Researcher: The target is a DUF3343 domain-containing protein from Chloroflexota, possibly just one domain of it.

Target sequence: MESLYGVVLFHSTSHTLRAEKVLQKAGISCKLIPVPRHLSSDCGVCLRIKRADKEVVRRVLEAARLEIEGVHEI

Starting nanobody, numbered sequentially along the chain: EVQLQASGGGLVQAGGSLRLSCAASRSITNIIMQGWYRQAPGKQRELVASIFSNGGTDYPDSVKGRFAISRDNAENTVYLQMNSLKPEDTAVYYCNTLLRNGRTFWGQGTQVTVSS

In silico complex, binder last:
Amino acid sequence: MESLYGVVLFHSTSHTLRAEKVLQKAGISCKLIPVPRHLSSDCGVCLRIKRADKEVVRRVLEAARLEIEGVHEI
Amino acid sequence: EVQLQASGGGLVQAGGSLRLSCAASRSITNIIMQGWYRQAPGKQRELVASIFSNGGTDYPDSVKGRFAISRDNAENTVYLQMNSLKPEDTAVYYCNTLLRNGRTFWGQGTQVTVSS
């Protein structure tokens, strides 16, 4: 109930930037942010998304053949 | 229940063109993304064109400038125009529709064969 956001982690900055473009074209709100300190990833940036969009984001990125490292609620 | 019918494949010489069609059995609401994928023998299925809810498109470098995806909402049909075809484009082509609720629908494959 506290946070309305999640983050999507990627294997590289290139993957993260490509995913940002895909989500924008799909009309999904997202923001490029530094990876939160309590998480780790293969690169230092991630995408912040609405928590409610977690599953649609996962499906869109899967359909676009964009591999993700993980999805976390924050 | 929505069904997708892909058609328009065939045999074509290198340098030729084909237009694939993916017709839905009824209008579909809440589409977030539609795409064309291809699979050659022994290879993984790869995305070759995407069209999103905002009308934006995307292509991998291997087909960029040669393939164009478009959508006719009045006909419930997505097209793939393939130009300057190469033998490497030989594959079974599939269309896909992804809804906002996460449901996906796949069409049957249509064979594209490009001879040298």
């Amino acid at each position: 109930m506290e946070s309305l956001y999640g983050v999507v982690l990627f294997h590289s900055t290139s993957h993260t930037l490509r995913a940002e473009k895909v989500l924008q074209k799909a009309g999904i709100s997202c923001k490029l942010i530094p990876v939160p300190r309590h998480l780790s990833s293969d690169c230092g940036v991630c995408l912040r998304i609405k928590r409610a969009d977690k599953e649609v984001v996962r499906r869109v990125l899967e359909a676009a053949r964009l591999e993700i490292e993980g999805v976390h609620e924050i | 229940e929505v069904q997708l019918q892909a058609s328009g494949g065939g045999l074509v010489q290198a340098g030729g063109s084909l237009r694939l069609s993916c017709a839905a059995s009824r209008s579909i609401t809440n589409i977030i993304m539609q795409g064309w994928y291809r699979q050659a023998p022994g290879k993984q299925r790869e995305l070759v064109a995407s069209i999103f809810s905002n009308g934006g498109t995307d292509y991998p470098d291997s087909v960029k400038g040669r393939f164009a995806i478009s959508r006719d909402n009045a006909e419930n049909t997505v097209y793939l125009q393939m130009n300057s075809l190469k033998p490497e484009d030989t594959a079974v082509y599939y269309c896909n529709t992804l809804l906002r609720n996460g449901r996906t629908f796949w069409g049957q494959g249509t064979q594209v064969t490009v001879s040298s």

Modeller: All structures and binding outcomes here are computed, and none has been measured.

Researcher: The binder's Gly102, in CDR3, only grazes the target's Arg59. How does G102I change predicted affinity?

Modeller: It probably raises it a great deal, and this mutant becomes the reference. Ile102 lies against the target's Glu55, Val56 and Arg59, and its backbone hydrogen-bonds to Arg59. The binder's Thr104 also gains a hydrogen bond to Arg59, and its Asn54 a backbone bond to the target's Lys25. Isoleucine likely covers nonpolar helix surface that glycine leaves bare.

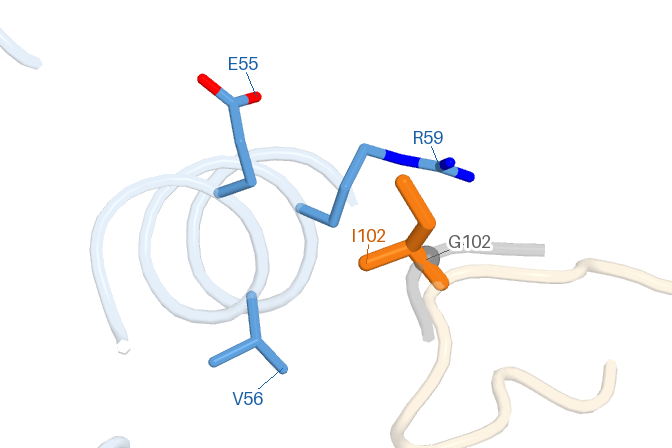
G102I beside the target's Glu55, Val56 and Arg59, with the old residue gray, the new one orange and target residues blue. Only one of the repeated predictions is pictured each time, with dashes for its possible hydrogen bonds; the text goes by what most predictions agree on, which may be fewer bonds.

Researcher: Arg100 in CDR3 hydrogen-bonds to the backbone of the target's Ala26. Is the R100Y mutant predicted to be a stronger binder?

Modeller: No, a weaker one. Tyr100 keeps that bond, and the binder's Asp58 gains a salt bridge to the target's Arg18, but the binder's Ile32 loses the target's Ile28. Arginine's charge or flexibility may matter beyond the hydrogen bond.

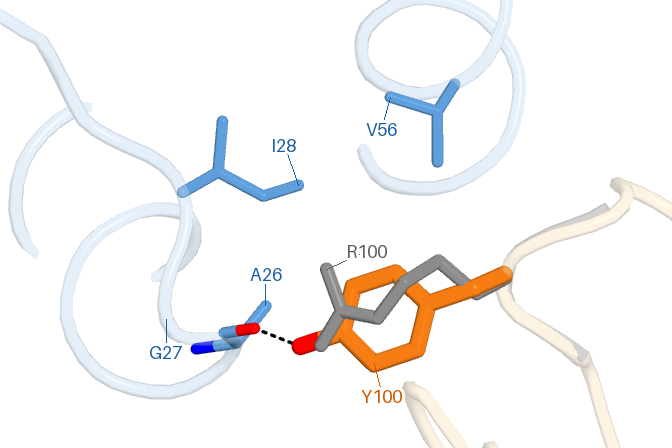
R100Y with the target's Ala26, Gly27, Ile28 and Val56.

Researcher: Asn54 in CDR2 rests against the target's Lys25, and their backbones share a hydrogen bond. Does N54S make the modelled binder stickier?

Modeller: No, it is predicted to be about equally sticky, so Asn54 stays. Serine still touches Lys25 and hydrogen-bonds to its backbone, suggesting that either small polar residue can do this job.

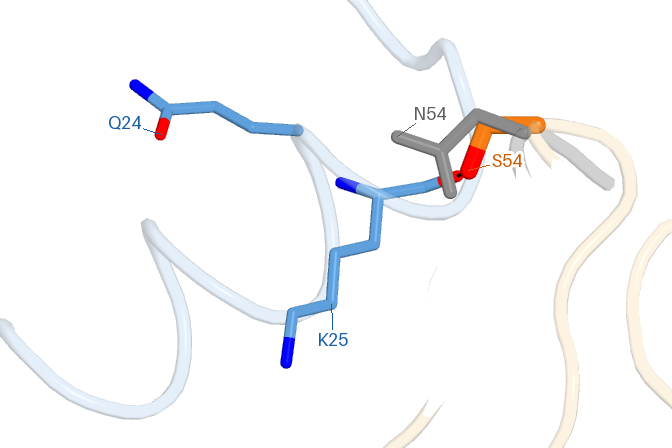
N54S near the target's Gln24 and Lys25.

Researcher: Gly56 in CDR2 brushes the same lysine. How does G56Y change predicted affinity?

Modeller: It probably lowers it sharply. The complex has no reliable predicted arrangement, so I cannot describe new contacts. The loop may need glycine's backbone freedom, or lack room for a ring.

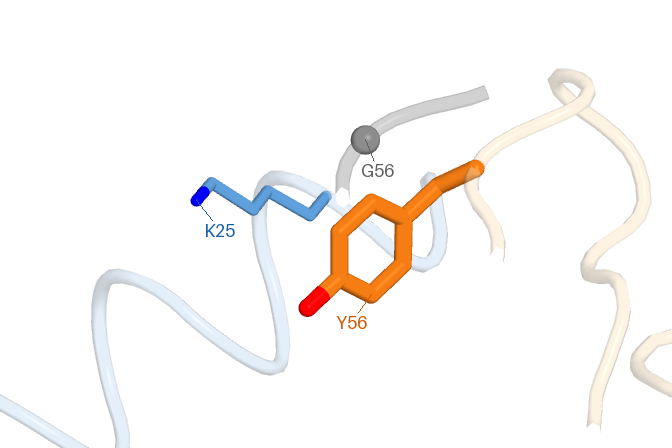
G56Y with the target's Lys25.

Researcher: Met33 in CDR1 lies against the target's Ala63 and Ala64, while Ser53 in CDR2 hydrogen-bonds to the target's Ala26 backbone. Is M33S+S53R predicted to bind more strongly?

Modeller: No, more weakly. Ser33 hardly reaches Ala63, and Arg53 touches Ala26 without the hydrogen bond. The binder's Ile32 trades Ala26 and Ile28 for Val56, and the bond to Ala63's backbone passes from the binder's Tyr37 to its Ser50. Poorer coverage of the alanines is a plausible cost, but the two edits cannot be separated.

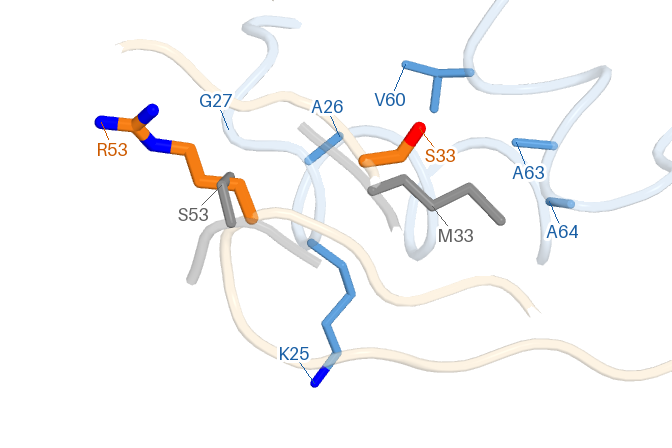
M33S+S53R with the target's Lys25, Ala26, Gly27, Val60, Ala63 and Ala64.

Researcher: Take Ser53 alone, with its bond to the target's Ala26. Does S53D make the modelled binder stickier?

Modeller: No, it is predicted to be less sticky. The aspartate makes no lasting contact. The binder's Asn54 also loses its backbone bond to Lys25, while Ile32 leaves Ile28 and Met33 leaves Ala64. The target's Ala26 ends a helix, where exposed carbonyl oxygens favor hydrogen-bond donors, so a negative charge is probably unwelcome.

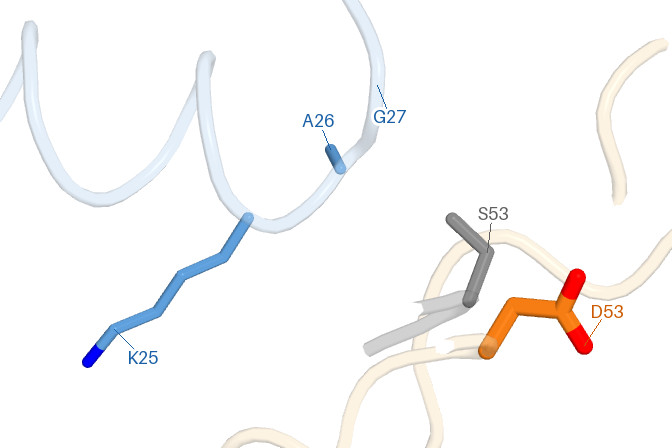
S53D near the target's Lys25, Ala26 and Gly27.

Researcher: Phe52 in CDR2 covers the target's Val22, Lys25 and Ala26. How does F52L change predicted affinity?

Modeller: It probably lowers it greatly, and no dependable binding arrangement emerges. Leucine is also hydrophobic, so I infer that this stretch of helix needs the breadth of a flat ring.

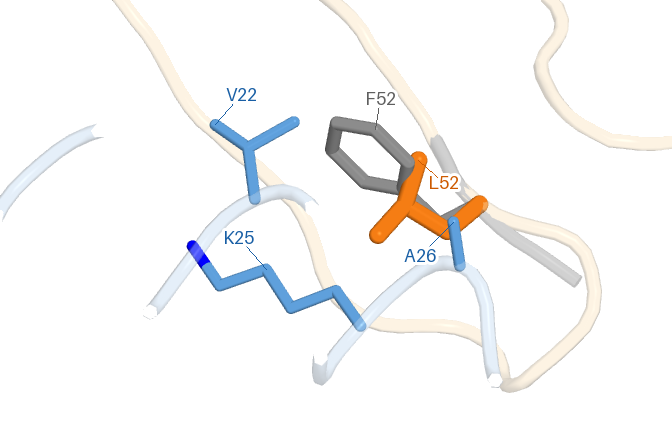
F52L laid onto the reference's pose, with the target's Val22, Lys25 and Ala26.

Researcher: Back to Met33, over the target's Ala63 and Ala64. Is the M33F mutant predicted to be a stronger binder?

Modeller: Yes, stronger, and it becomes the reference, carrying G102I with it. Phe33 keeps both alanines and also reaches the target's Val60. The binder's Ile32 gives up Ala26 and Ile28, and its Arg100 loses the bond to Ala26. The alanines' small side chains probably leave a shallow surface that suits a ring well enough to outweigh those losses.

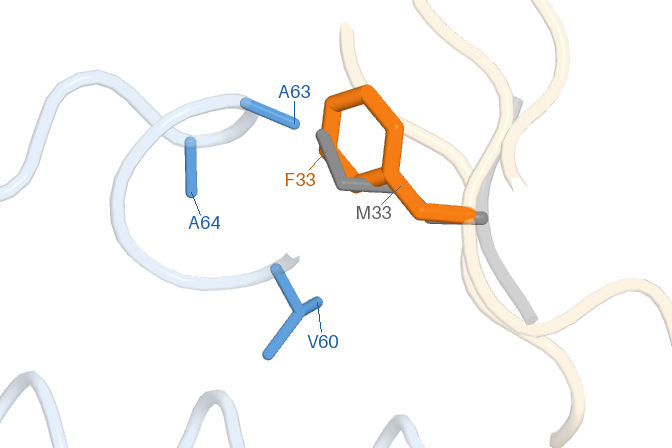
M33F with the target's Val60, Ala63 and Ala64.

Researcher: Next door, Ile32 now leans on the target's Val60. Does I32F make the modelled binder stickier?

Modeller: No, it is predicted to be far less sticky, with no trustworthy placement on the target. A second ring beside Phe33 may overcrowd this spot.

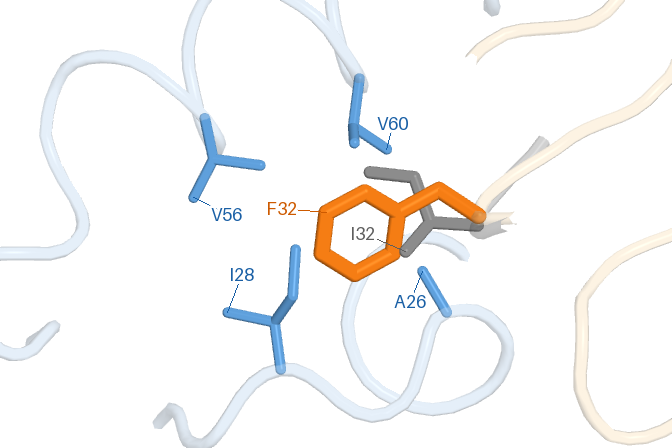
I32F with the target's Ala26, Ile28, Val56 and Val60.

Researcher: Ile32 touches the target's Val60, and Ile102 lies along its Glu55, Val56 and Arg59. How does I32T+I102Q change predicted affinity?

Modeller: It probably lowers it. Gln102 preserves the isoleucine's contacts, including the backbone bond to Arg59, but Thr32 only skims Ala26, Val56 and Val60. The binder's Phe33 loses Val60, and its Thr57 loses a backbone bond to Lys25. Both edits put polar groups near nonpolar surface, so either could be responsible.

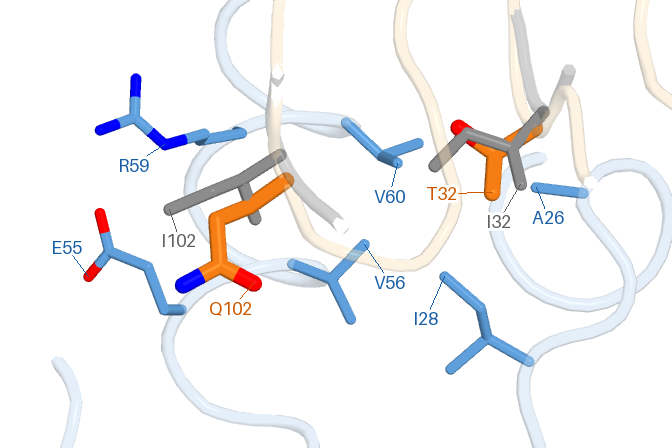
I32T+I102Q with the target's Ala26, Ile28, Glu55, Val56, Arg59 and Val60.

Researcher: Phe33 spans the target's Val60, Ala63 and Ala64, and Ile102 holds Glu55, Val56 and Arg59 further along that helix. Is F33W+I102N predicted to bind more strongly?

Modeller: No, much more weakly. Trp33 retains only Ala63, and Asn102 only Glu55. The binder's framework lets go too, with Tyr37 losing the target's Ala63 and Arg65, and Leu47 losing Ala64. Tryptophan may be too bulky, or asparagine too short and polar, but this mutant cannot tell us which.

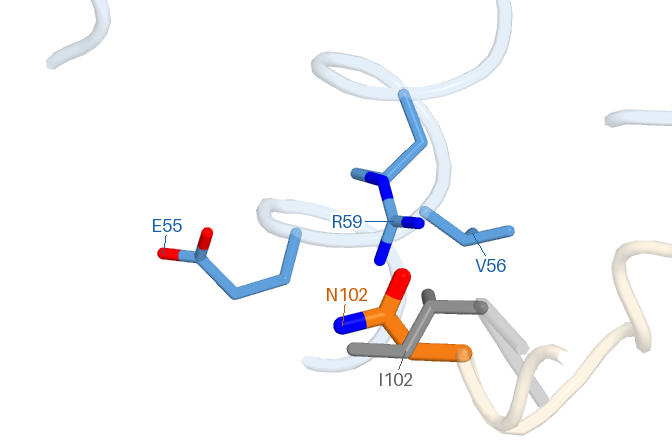
The I102N edit of this pair, with the target's Glu55, Val56 and Arg59.

Researcher: Leu98 in CDR3 sits against the target's Arg59 and Val60. Does L98A make the modelled binder stickier?

Modeller: No, it is predicted to be much less sticky, and its position on the target becomes uncertain. Alanine likely leaves a gap in the hydrophobic cover of this helix.

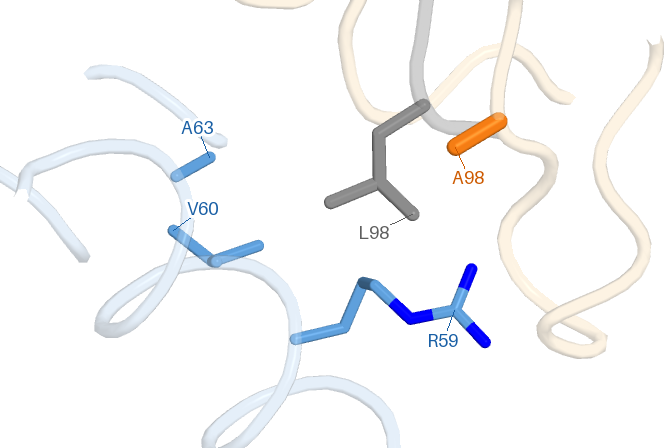
L98A with the target's Arg59, Val60 and Ala63.

Researcher: The binder's Asp58, in CDR2, makes only glancing contact with the target's Lys25. How does D58Q change predicted affinity?

Modeller: It probably lowers it steeply. The binder docks differently, with Gln58 against the target's Glu55 and Val56. The faint original contact does not explain so large an effect, though a negative charge near Lys25 might help orient the binder.

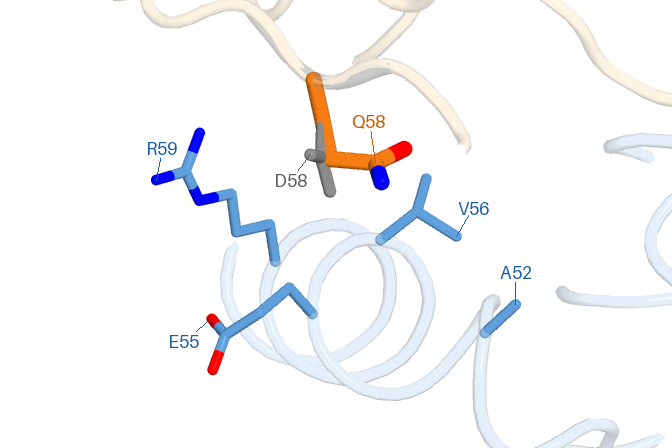
D58Q with the old binder laid onto the new pose, near the target's Ala52, Glu55, Val56 and Arg59.

Researcher: In the current reference, Arg100 hydrogen-bonds to the target's Gly27 backbone and forms a salt bridge with the target's Asp53. Is the R100N mutant predicted to be a stronger binder?

Modeller: No, a weaker one. Asn100 loses both interactions and just brushes Val56. Together with the tyrosine mutant, this suggests a preference for a long, positively charged side chain.

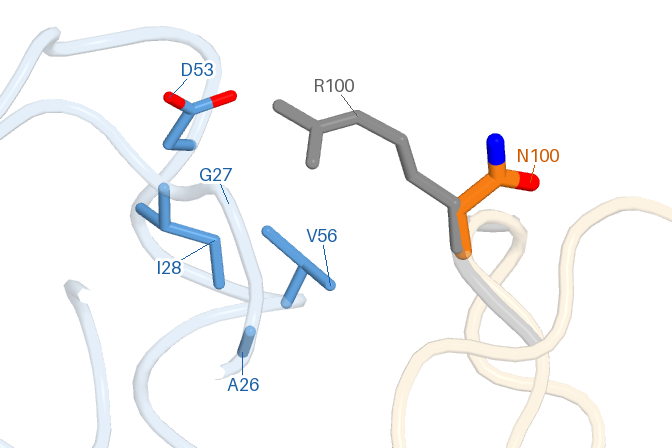
R100N with the target's Ala26, Gly27, Ile28, Asp53 and Val56.

Researcher: Phe52 still covers the target's Val22, Lys25 and Ala26. Does F52G make the modelled binder stickier?

Modeller: No, it is predicted to be far less sticky. The binder shifts to another orientation, leaving Gly52 in faint contact with the target's Arg59. As with leucine, losing the ring seems to remove an anchor.

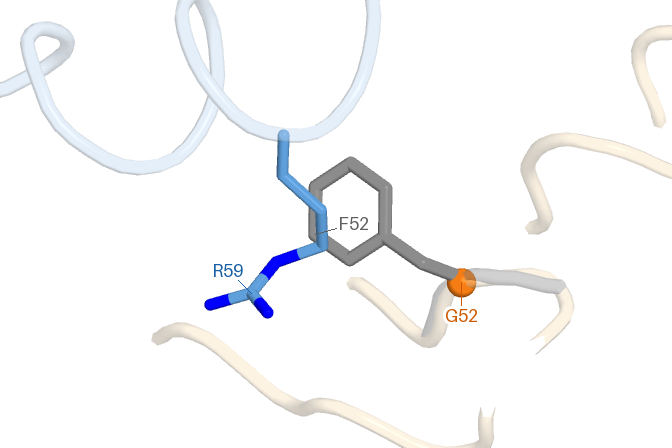
F52G with the old binder laid onto the new pose, near the target's Arg59.

Researcher: Beside Phe52 and its patch of Val22, Lys25 and Ala26, the binder's Ser53 now hydrogen-bonds to the backbones of the target's Lys25 and Ala26. How does F52Y+S53Q change predicted affinity?

Modeller: It probably raises it, and both edits join the reference. Tyr52 covers the same patch, while Gln53 rests on Ala26 and bonds backbone to backbone with Lys25. The binder's Asp58 gains a salt bridge to Lys25, though its Thr57 loses a backbone bond there. Keeping the ring while improving the polar fit around the lysine may explain the gain, but neither edit can be credited alone.

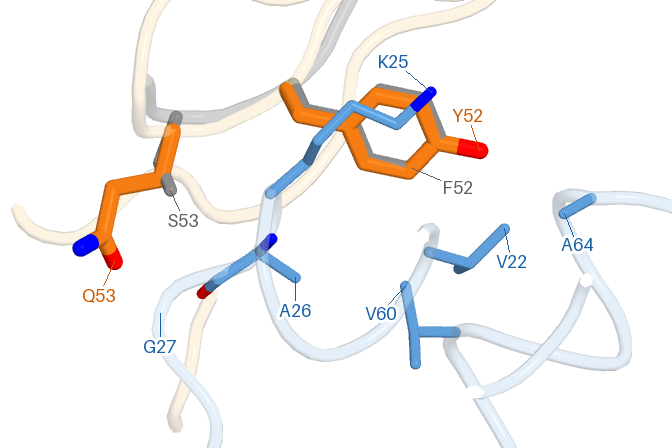
F52Y+S53Q with the target's Val22, Lys25, Ala26, Gly27, Val60 and Ala64.

Researcher: Thr57 in CDR2 is now only lightly in touch with the target's Lys25. Is the T57A mutant predicted to be a stronger binder?

Modeller: No, it is expected to bind about as well, so Thr57 stays. Alanine makes the same marginal contact, suggesting that this side chain contributes little.

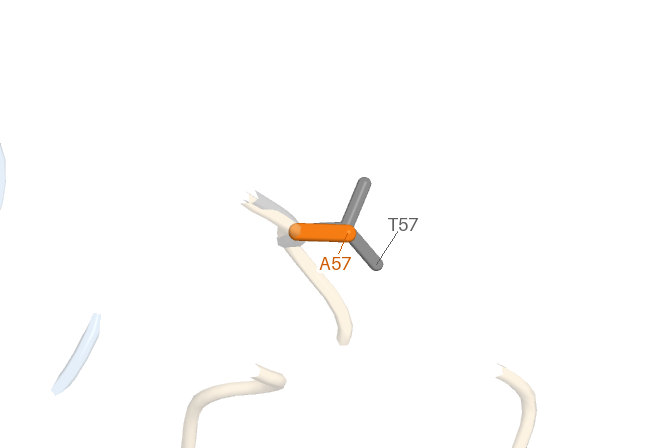
T57A, with no target residue close enough to be drawn.

Researcher: Gly56 still grazes the target's Lys25. Does G56P make the modelled binder stickier?

Modeller: No, it is predicted to be less sticky. Pro56 sits more closely against Lys25, and the binder's Ile32 regains Ala26 and Ile28. However, the binder's Gln53 loses its hold on Lys25 and Ala26, and Phe33 loses Val60. Since tyrosine also fares poorly here, the loop probably depends on glycine's flexibility or small size.

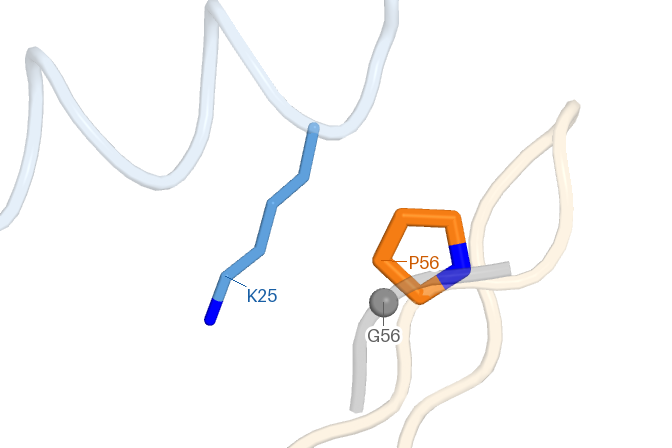
G56P with the target's Lys25.

Researcher: Which design comes out best, and what does this target want from a binder?

Modeller: The best is G102I+M33F+F52Y+S53Q, which has a confidently modelled interface and is predicted to bind far better than the starting nanobody.

Final sequence: EVQLQASGGGLVQAGGSLRLSCAASRSITNIIFQGWYRQAPGKQRELVASIYQNGGTDYPDSVKGRFAISRDNAENTVYLQMNSLKPEDTAVYYCNTLLRNIRTFWGQGTQVTVSS

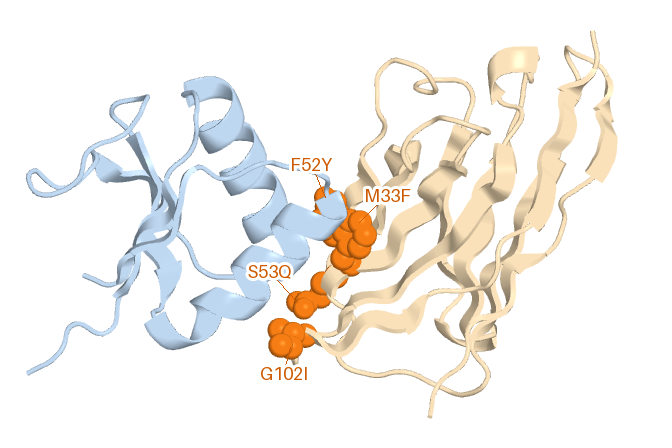
The whole final complex, with the target pale blue, the binder pale orange and side chains that differ from the start shown as orange spheres.

Modeller: The predictions favor well-fitted hydrophobic cover along the target's helix from Glu55 to Ala64. On the binder, that means isoleucine at 102, leucine at 98, isoleucine at 32 and phenylalanine at 33. The framework's Tyr37 and Leu47 extend the contact to the target's Arg65, although no edit probes them.

On the target's other helix, the predictions favor an aromatic ring at binder position 52, over Val22, Lys25 and Ala26. Neutral polar residues at 53 and 54 engage the backbone there, with glutamine at 53 supported only alongside Tyr52. The binder's Asp58 pairs with the target's Lys25, and its Arg100 with the target's Asp53. Serine at 54 and alanine at 57 are tolerated.

The predictions argue against removing the ring at 52, shrinking Leu98, putting a ring at 32 or an acid at 53, replacing Gly56, and neutralizing Asp58 or Arg100. Serine or tryptophan at 33, arginine at 53 and polar residues at 32 or 102 also look unfavorable, though that evidence comes only from paired edits.